# Minibinder against a Verrucomicrobiota phosphotyrosine protein phosphatase: mutation notes

The most distinctive feature of this site is an arginine in the target's last long helix, a positive charge set among greasy neighbours. The target is a phosphotyrosine protein phosphatase from a Verrucomicrobiota bacterium, and the binder is an 81-residue helical minibinder. All structures and binding effects described here were computed; nothing was measured.

Target sequence: MRKVRDILKILFVCIKNASRSPMAEAMLKMSAKRGIQVCSAGIKPGKEVNEQAVKAMREIGCDLSGHKPRHISAFSNIKFDYVAKMDVPDLGDMVIAKWIADWDIPDPAQGGAAEYRKIRQMIVAKIQTELPRLLMQQRKKKRA

Starting binder sequence: SMSKRERLRSLVEKIIEAIENDDDDEETIEEYFDELESIKLAREIEDLVFRILYILIMTGASELEEAKELADEAFEAWAAQ

Predicted starting complex, target first:
Amino acid sequence: MRKVRDILKILFVCIKNASRSPMAEAMLKMSAKRGIQVCSAGIKPGKEVNEQAVKAMREIGCDLSGHKPRHISAFSNIKFDYVAKMDVPDLGDMVIAKWIADWDIPDPAQGGAAEYRKIRQMIVAKIQTELPRLLMQQRKKKRA
Amino acid sequence: SMSKRERLRSLVEKIIEAIENDDDDEETIEEYFDELESIKLAREIEDLVFRILYILIMTGASELEEAKELADEAFEAWAAQ
């Protein structure tokens, strides 16, 4: 393997960890052929994953039904390379990260299948742009 | 000297070929990052090239058709400027 040498540690955060952040976690896990440690969490985790999120992810071959929402404190001992916030306030001391970014991914809330597919596409596009950008930026810091 | 359009096309074609061959050598990927940064592309076009690079780095030849579609989108976005 002649890919990235270090394992990237990535956290996706939304309010309930029931739709956006577990969708992002699953998408990155599905696509990655390299060692990436991916987690997702909520500030105020819901009881279970959203059924529309499960349906939207099943359309692309991902089974999200086993996902259990988790509070961000479960990951307080991990230093992440990148944390993506999805409509979440300042995390303060709740997370340790080299980089924290706000992703403009709206809450699909009580939306139907079309809204969840739209969110899925927005998340895919952000993952695909932000991961290579992160890798490019890390190489510059190493040089400087 | 190559125009920005020629440089974009050359870069994208190299990345597509690398995806097809699963050629994800780290030094080659660094060269692609350097070229992408130096071209100074508009944000929309740069993001499309980043998405093609994602396929090279993270997935590979199984997503070749998606990479080709993104390449077409990048060239169309260039033409629309």

That arginine is the target's Arg133. Around it lie Leu131, Pro132, Leu135 and Met136, with Arg139, Lys140 and Arg143 further along. A nearby loop adds Lys33 and Arg34. In the starting design, binder helix 2 set acidic residues against the basic end of the target helix, while binder helix 3 ran across the greasy part. Each candidate below was compared with the current lead, at first the starting design.

## 1. Y54F

With Y54F in place, predicted binding fell sharply, so the lead stayed as it was. Tyr54, on binder helix 3, had packed on the target's Leu28, Ile127, Gln128, Leu131 and Pro132 and hydrogen-bonded to Ser31. Phe keeps the ring but cannot make that hydrogen bond. Its loss may have hurt this version of the binder, though so large a drop is hard to explain from one contact.

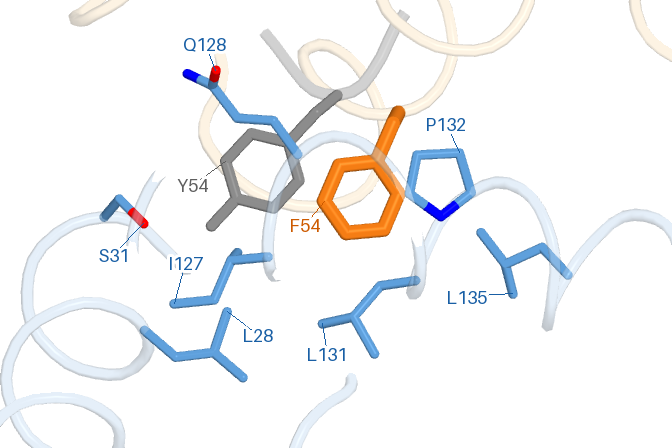
Close-up of Y54F, with the old side chain in gray, the new one in orange and target residues including Ser31, Gln128 and Pro132 in blue. Dashes in these pictures mark polar contacts in a single prediction; the discussion ignores those that don't recur across predictions.

## 2. D24R, E26Q, E37W, M58D

Introduced together into the current lead, D24R, E26Q, E37W and M58D gave a predicted affinity that was badly compromised, and none was kept. Asp24 had formed salt bridges with the target's Lys33 and Arg34, Glu26 with Arg139, and Glu37 with Lys140. Met58 had packed on Ile36. Three acids facing basic residues were lost, which probably hurt, but the four effects cannot be separated.

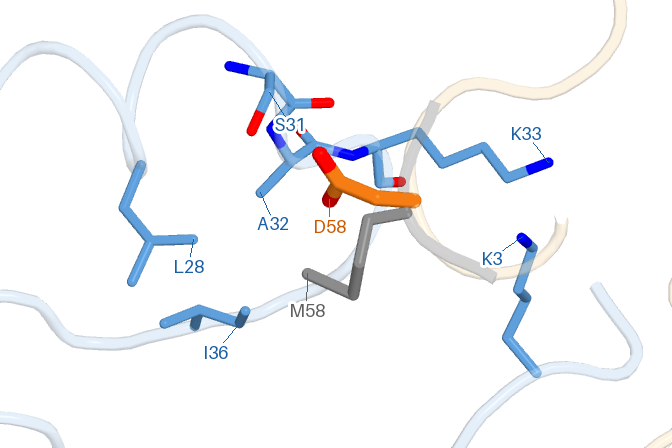
Close-up of M58D, laid onto the earlier design's pose, near the target's Ala32, Lys33 and Ile36.

## 3. L56I

The L56I variant was predicted to be a far weaker binder than the current lead, which stayed unchanged. Leu56, on helix 3, had touched the target through its backbone, in a hydrogen bond to Lys33. Leu and Ile are both apolar and equal in size, so the contacts do not explain the result.

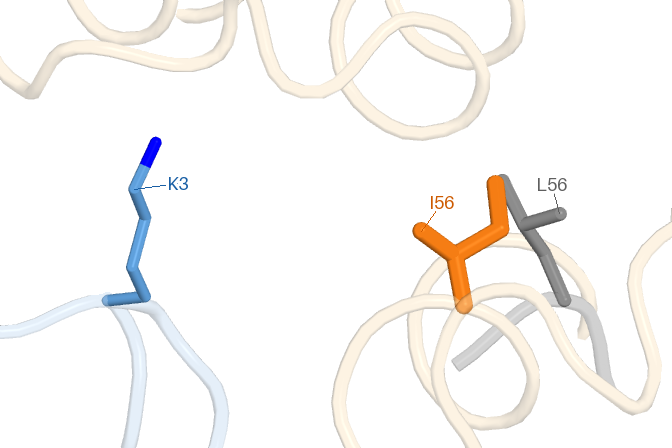
Close-up of L56I, with the target's Lys3.

## 4. F33Y, E37I, R51V, M58A

Should the binder carry F33Y, E37I, R51V and M58A, its affinity for the target was expected to fall steeply; the lead was kept. Phe33 had packed on the target's Pro132, Leu135 and Met136, and Glu37 had paired with Lys140. Arg51 had lain on Ala125, Gln128 and Thr129 with a hydrogen bond to Gln128, and Met58 had covered Ile36. Lost charge and lost bulk are both plausible causes, but nothing isolates either.

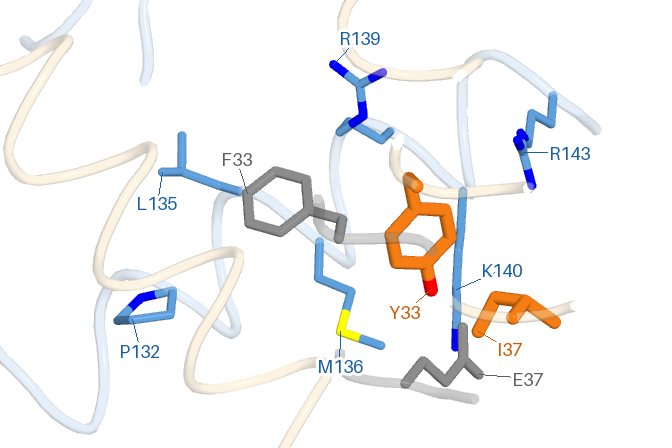
Close-up of F33Y and E37I, with the target's Pro132, Leu135, Met136 and Lys140.

## 5. T59A

Entry for the T59A variant of this binder. Predicted verdict: severely impaired binder, not carried forward. Thr59, near the end of helix 3, had packed on the target's Ser31. Ala is smaller and has no hydroxyl, so it offers less to that serine, but this modest contact seems too small to account for the whole drop.

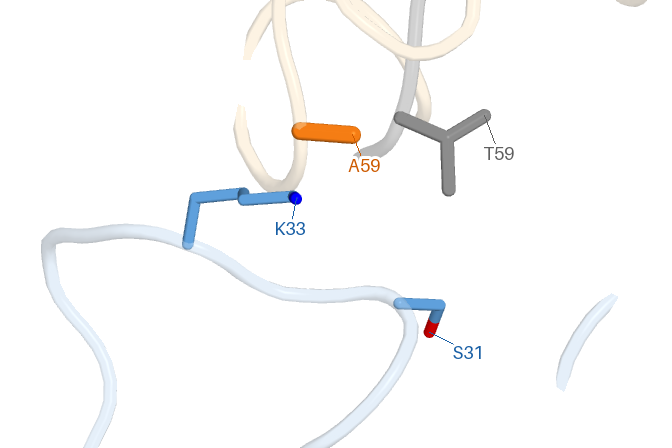
Close-up of T59A, with the target's Ser31 and Lys33.

## 6. M58F

With M58F in place, predicted binding rose sharply, and the mutation was carried forward in a new lead. Met58 had packed only on the target's Ile36. Phe58 packed on Leu8, Ala32, Ile36, Leu131 and Leu135, and kept the backbone hydrogen bond with Lys33. The likely reason is that a large aromatic side chain covers more of this apolar pocket.

Elsewhere, Thr59 gained a hydrogen bond to the backbone of Ser31, and the Leu56 backbone hydrogen bond moved from Lys33 to Arg34. Salt bridges from Asp24 to Lys33 and from Glu30 to Arg139 were lost, evidently at a bearable cost.

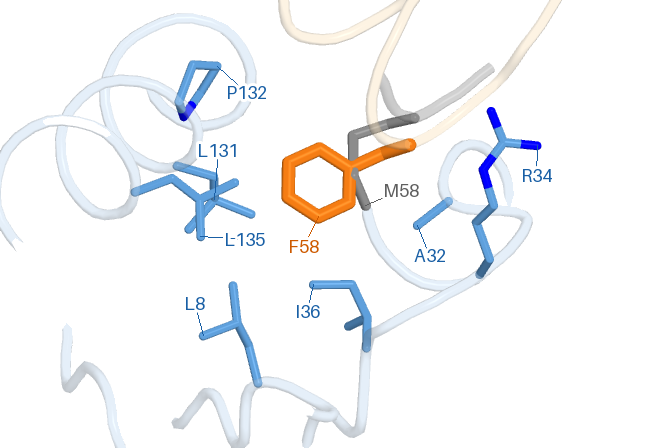
Close-up of M58F, with the target's Leu8, Ala32, Ile36, Leu131 and Leu135.

## 7. D25S, E27D, F33K, R43M

Introduced into the new lead, D25S, E27D, F33K and R43M gave a predicted affinity that was heavily compromised, and all four were dropped. Asp25 and Glu27 had no steady contact with the target. Arg43 sat near Arg133, a like charge. Phe33 packed on Pro132, Leu135, Met136 and Arg139, where a charged lysine would probably fit poorly, though F33K was not tested alone.

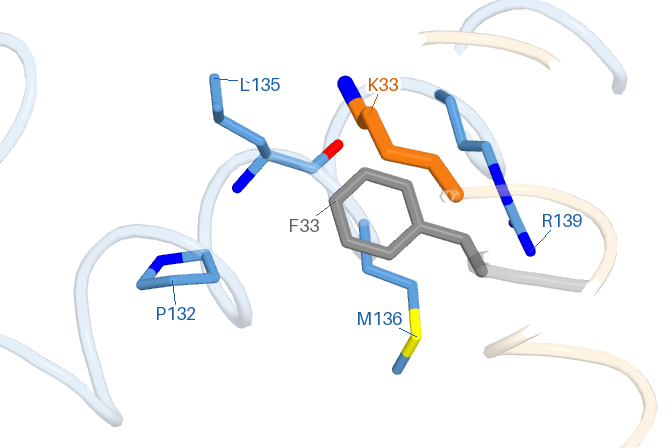
Close-up of F33K, laid onto the earlier design's pose, with the target's Pro132, Leu135, Met136 and Arg139.

## 8. D22G, E46N, F50R, Y54V

The variant with D22G, E46N, F50R and Y54V was predicted to be a far weaker binder than the current lead, which remained in place. Asp22 and Glu46 had made only slight contact with the target, at Arg34 and Arg133. Phe50 had packed on Thr129, Pro132, Arg133 and Met136, and Tyr54 had kept its original contacts. F50R would bring a positive charge towards Arg133, a likely source of repulsion within this untangled set.

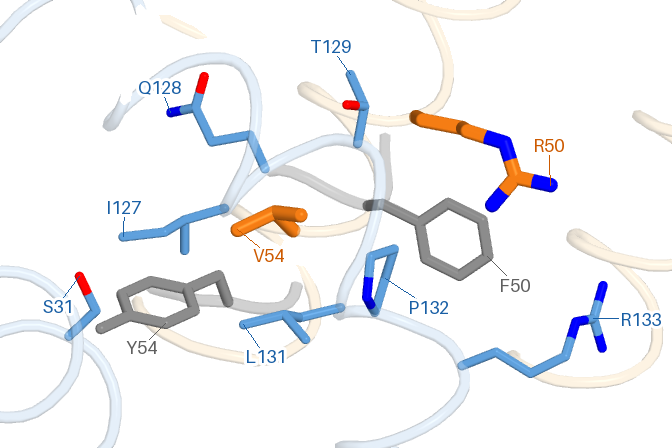
Close-up of Y54V and F50R, with the target's Ser31, Gln128, Pro132 and Arg133.

## 9. D25G, E27L, E30D, Y54N

Should the binder carry D25G, E27L, E30D and Y54N, its affinity for the target was expected to fall steeply, and the lead did not change. Asp25 and Glu27 again had no steady target contact, and Glu30 packed on Arg139. Tyr54 had the most to lose: Asn is smaller, polar and not aromatic, so it would probably cover Leu28, Ile127 and Pro132 poorly. The shared result cannot prove that.

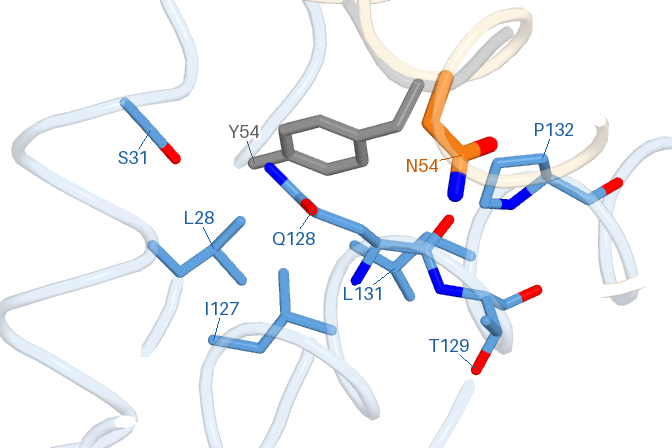
Close-up of Y54N, laid onto the earlier design's pose, with the target's Leu28, Ser31, Ile127 and Pro132.

## 10. D47N, Y54F, T59A, E63D

Entry for the variant with D47N, Y54F, T59A and E63D. Predicted verdict: improved binder, by a clear margin, and all four mutations joined M58F in the lead. Asn47 still packed on the target's Thr129 but exchanged a salt bridge with Arg133 for a hydrogen bond. Phe54 lost the hydrogen bond to Ser31 yet packed on Leu28, Ser31, Ile127, Gln128 and Pro132.

Ala59 gave up its hydrogen bond to the Ser31 backbone and kept only light contact. Asp63, in the loop after helix 3, formed a new salt bridge with Lys33. That added charge pairing may have helped, but no single mutation can be credited. Y54F and T59A had each looked harmful alone in the starting design, so their effects appear to depend on the surrounding sequence.

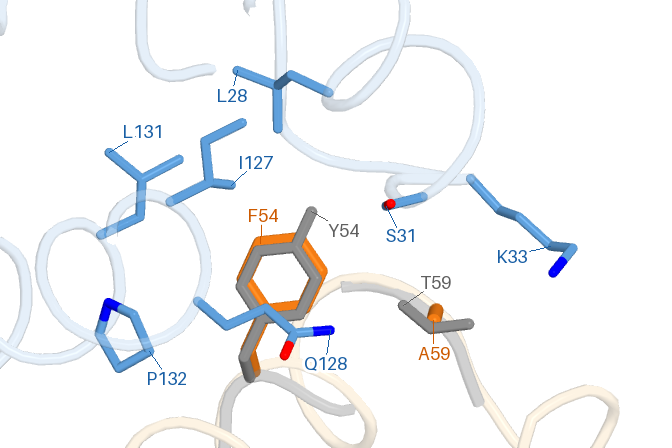
Close-up of Y54F and T59A, with the target's Leu28, Ser31, Lys33, Ile127 and Pro132.

## 11. E30R, D34N, E37Y, I57K

With E30R, D34N, E37Y and I57K in place, predicted binding fell sharply, and the lead was retained. Glu30 had packed on the target's Arg139, while Asp34 and Glu37 had paired with Arg143 and Lys140. Ile57 had packed on Leu135, its backbone hydrogen-bonded to Arg5 and Arg34. The set removed negative charge and added positive charge beside a basic surface, so repulsion is a reasonable inference.

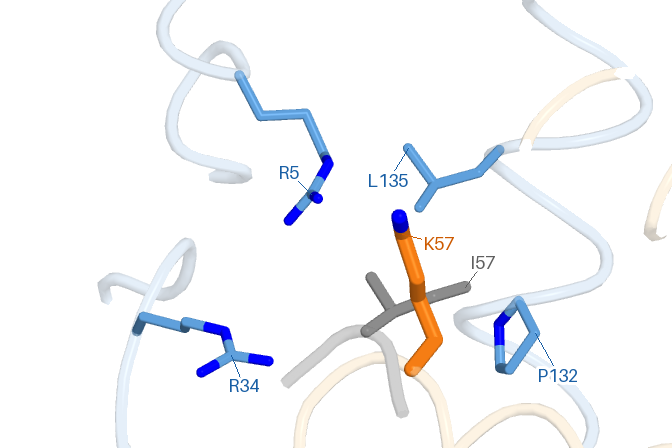
Close-up of I57K, laid onto the earlier design's pose, with the target's Arg5, Arg34 and Leu135.

## 12. D24S, R43I, E46M, F58Y

Introduced into the current lead, D24S, R43I, E46M and F58Y gave a predicted affinity that was badly compromised; none was adopted. Asp24 had formed salt bridges with the target's Arg5 and Arg34, which serine cannot replace. Arg43 and Glu46 sat near Arg133, with little direct contact. Phe58 filled the apolar pocket, where tyrosine's extra hydroxyl may be unwelcome, but that remains unisolated.

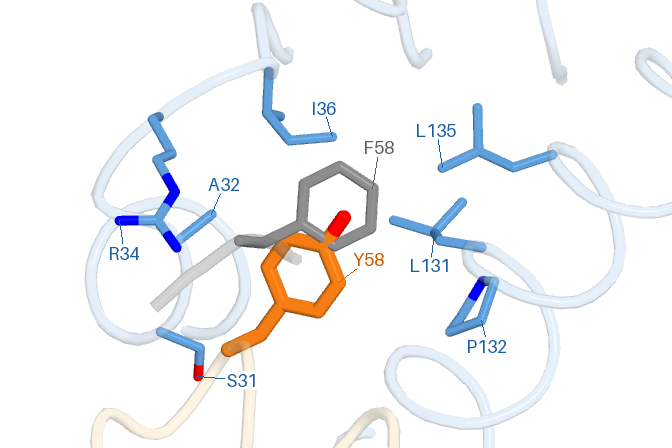
Close-up of F58Y, laid onto the earlier design's pose, with the target's Ala32, Ile36, Leu131 and Leu135.

## 13. E26D, E30Q, R43E, F58H

The variant with E26D, E30Q, R43E and F58H was predicted to be a far weaker binder than the current lead, which stood. Glu26 had paired with the target's Lys3, and Glu30 had packed on Arg139. R43E replaced a like charge near Arg133 with an opposite one, yet the set still failed to hold affinity. Histidine at 58 is more polar than phenylalanine and probably suits Leu8, Ile36 and Leu131 less well.

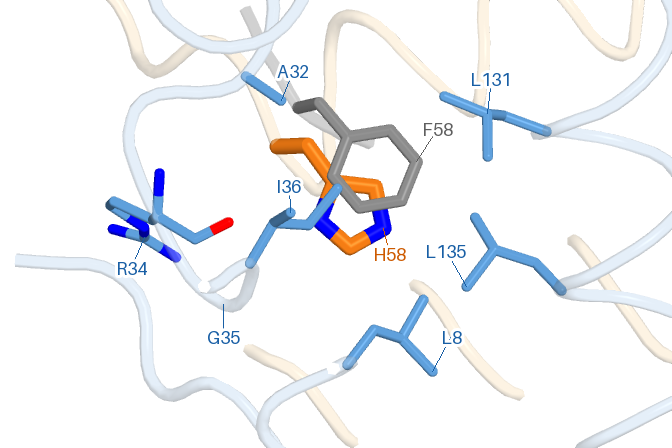
Close-up of F58H, with the target's Leu8, Ala32, Ile36, Leu131 and Leu135.

## 14. D22Q, E30Q, D34S, E37Y

Should the binder carry D22Q, E30Q, D34S and E37Y, its affinity for the target was expected to fall steeply, so the lead was left alone. Asp22, Asp34 and Glu37 had formed salt bridges with Arg34, Arg143 and Lys140, and Glu30 had packed on Arg139. Four acids disappeared at once from a binder facing a basic surface, the likeliest cause as a group.

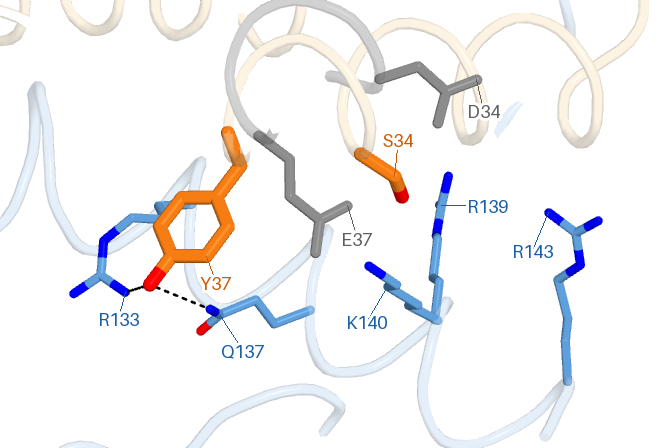
Close-up of E37Y and D34S, with the target's Arg139, Lys140 and Arg143.

## 15. E26K, R43L, F50N, R51I

Entry for the variant with E26K, R43L, F50N and R51I. Predicted verdict: severely impaired binder, and the lead was unchanged. Glu26 had paired with the target's Lys3, which a lysine would repel. Phe50 had packed on Pro132 and Met136, and Arg51 had hydrogen-bonded to Gln128. Arg43 had only its like-charged neighbour, Arg133. The separate costs remain unknown.

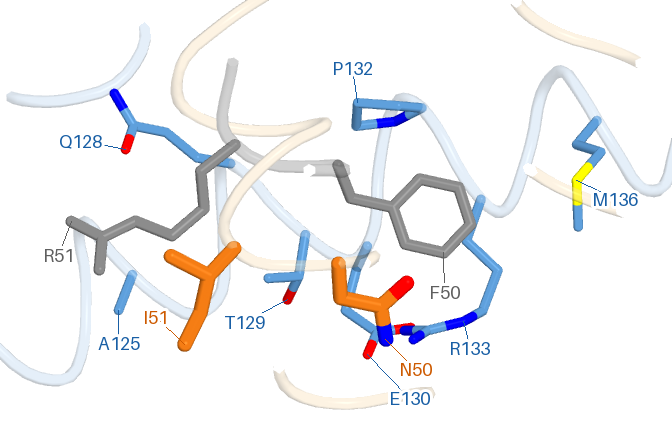
Close-up of F50N and R51I, laid onto the earlier design's pose, with the target's Gln128, Thr129, Pro132 and Met136.

## 16. E30A

With E30A in place, predicted binding stayed level, and the lead kept Glu30. Ala30 still packed on the target's Arg139, and Asp24 gained packing on Arg5. Glu30 had no salt bridge in this lead, which probably explains why its charge could be spared.

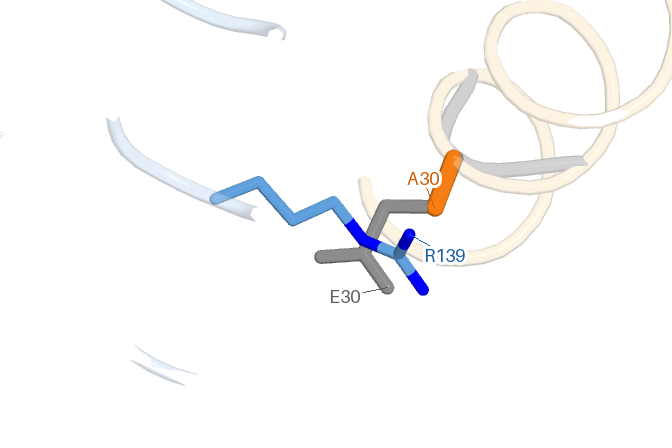
Close-up of E30A, with the target's Arg139.

## 17. E69S

Introduced into the current lead, E69S gave a predicted affinity that was conserved, and the lead kept Glu69. This helix 4 residue had no steady contact with the target before or after the change, which fits the flat result.

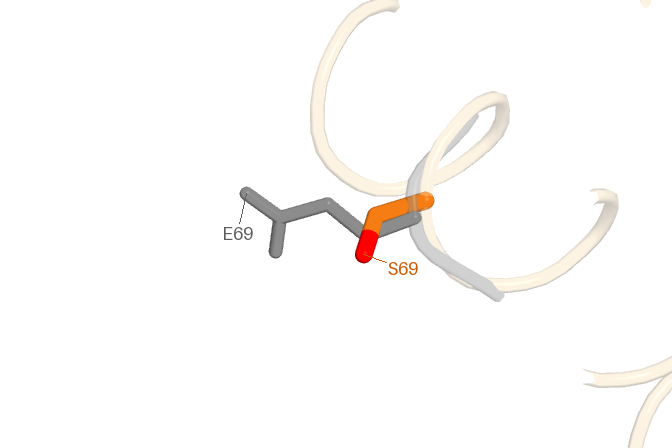
Close-up of E69S, where no target residue is close enough to be drawn.

## 18. N47Q, L53E, A59Y, S62Y

The variant with N47Q, L53E, A59Y and S62Y was predicted to be a far weaker binder than the current lead, which was kept. Asn47 had hydrogen-bonded to the target's Arg133, and Ser62 to Lys33. Leu53 and Ala59 had made only light contact. Two bulky tyrosines replacing small residues near Ser31 and Lys33 may have crowded the interface, although the other changes could also have contributed.

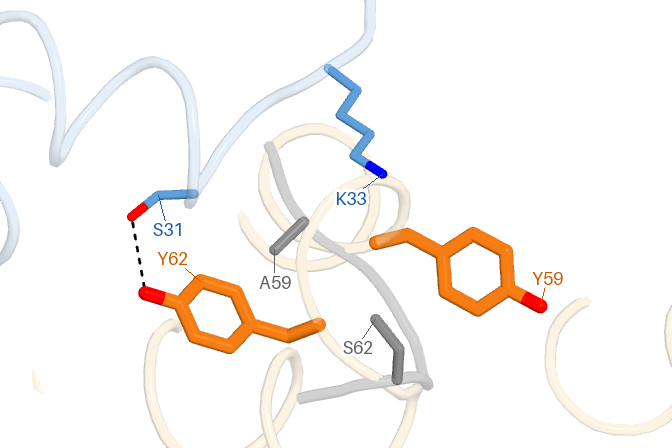
Close-up of S62Y and A59Y, with the target's Ser31 and Lys33.

## 19. E26Q, R51D, F54N, D63Y

Should the binder carry E26Q, R51D, F54N and D63Y, its affinity for the target was expected to fall steeply, and the lead was not replaced. Glu26 and Asp63 had paired with the target's Lys3 and Lys33, and Arg51 had hydrogen-bonded to Gln128. Phe54 had packed on Leu28, Ile127 and Pro132. Losing apolar cover and two acids together plausibly explains the drop, without ranking the causes.

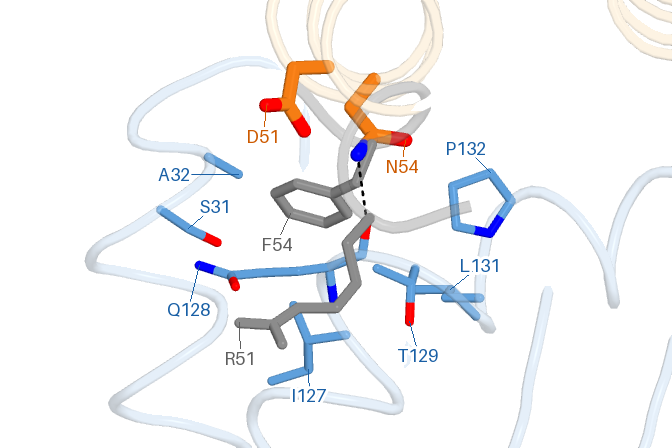
Close-up of F54N and R51D, with the target's Ser31, Ile127, Gln128 and Pro132.

## Best design

The best design overall was the lead from candidate 10: the starting binder with D47N, Y54F, M58F, T59A and E63D. It was predicted to bind far more strongly than the start.

Final binder sequence: SMSKRERLRSLVEKIIEAIENDDDDEETIEEYFDELESIKLAREIENLVFRILFILIFAGASDLEEAKELADEAFEAWAAQ

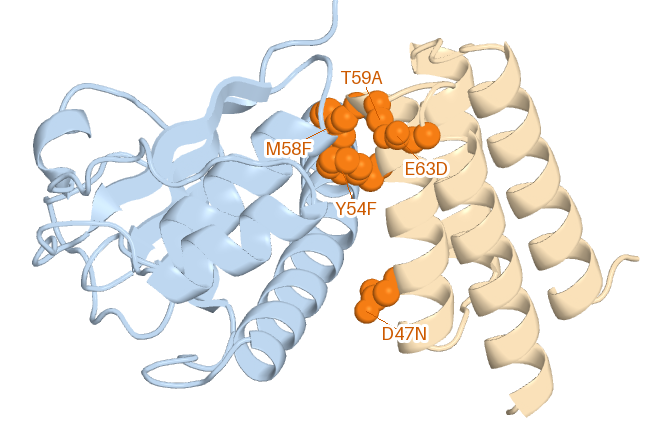
The whole final complex, with the target in pale blue, the binder in pale orange and the side chains that differ from the start as orange spheres.

## What this target wants from a binder

The predictions favored a greasy strip along binder helix 3, flanked by acids. Position 58 carried the clearest lesson: Phe, tested alone, far outdid Met against Leu8, Ala32, Ile36, Leu131 and Leu135. Asp, Ala, Tyr and His there appeared only in failing groups, so their own costs are unproven.

Aromatic side chains also looked suitable at 33, 50 and 54, around Pro132. At 54, Phe failed alone in the start but was accepted later alongside other changes, so a mutation rejected once may merit retesting in a better background. The same held for Ala at 59.

Acids at 22, 24, 26, 34, 37 and 63 matched the target's basic residues. Removing several together, or adding positive charge, is best avoided, though no single acid among these was tested alone. Not every acid mattered: Glu30 could become Ala, and Glu69 could become Ser, with little predicted change. Arg51, which contacts Gln128, is prudently kept, since its replacements occurred only in failing groups. Replacing Arg43, despite its like-charged neighbour Arg133, never accompanied a gain.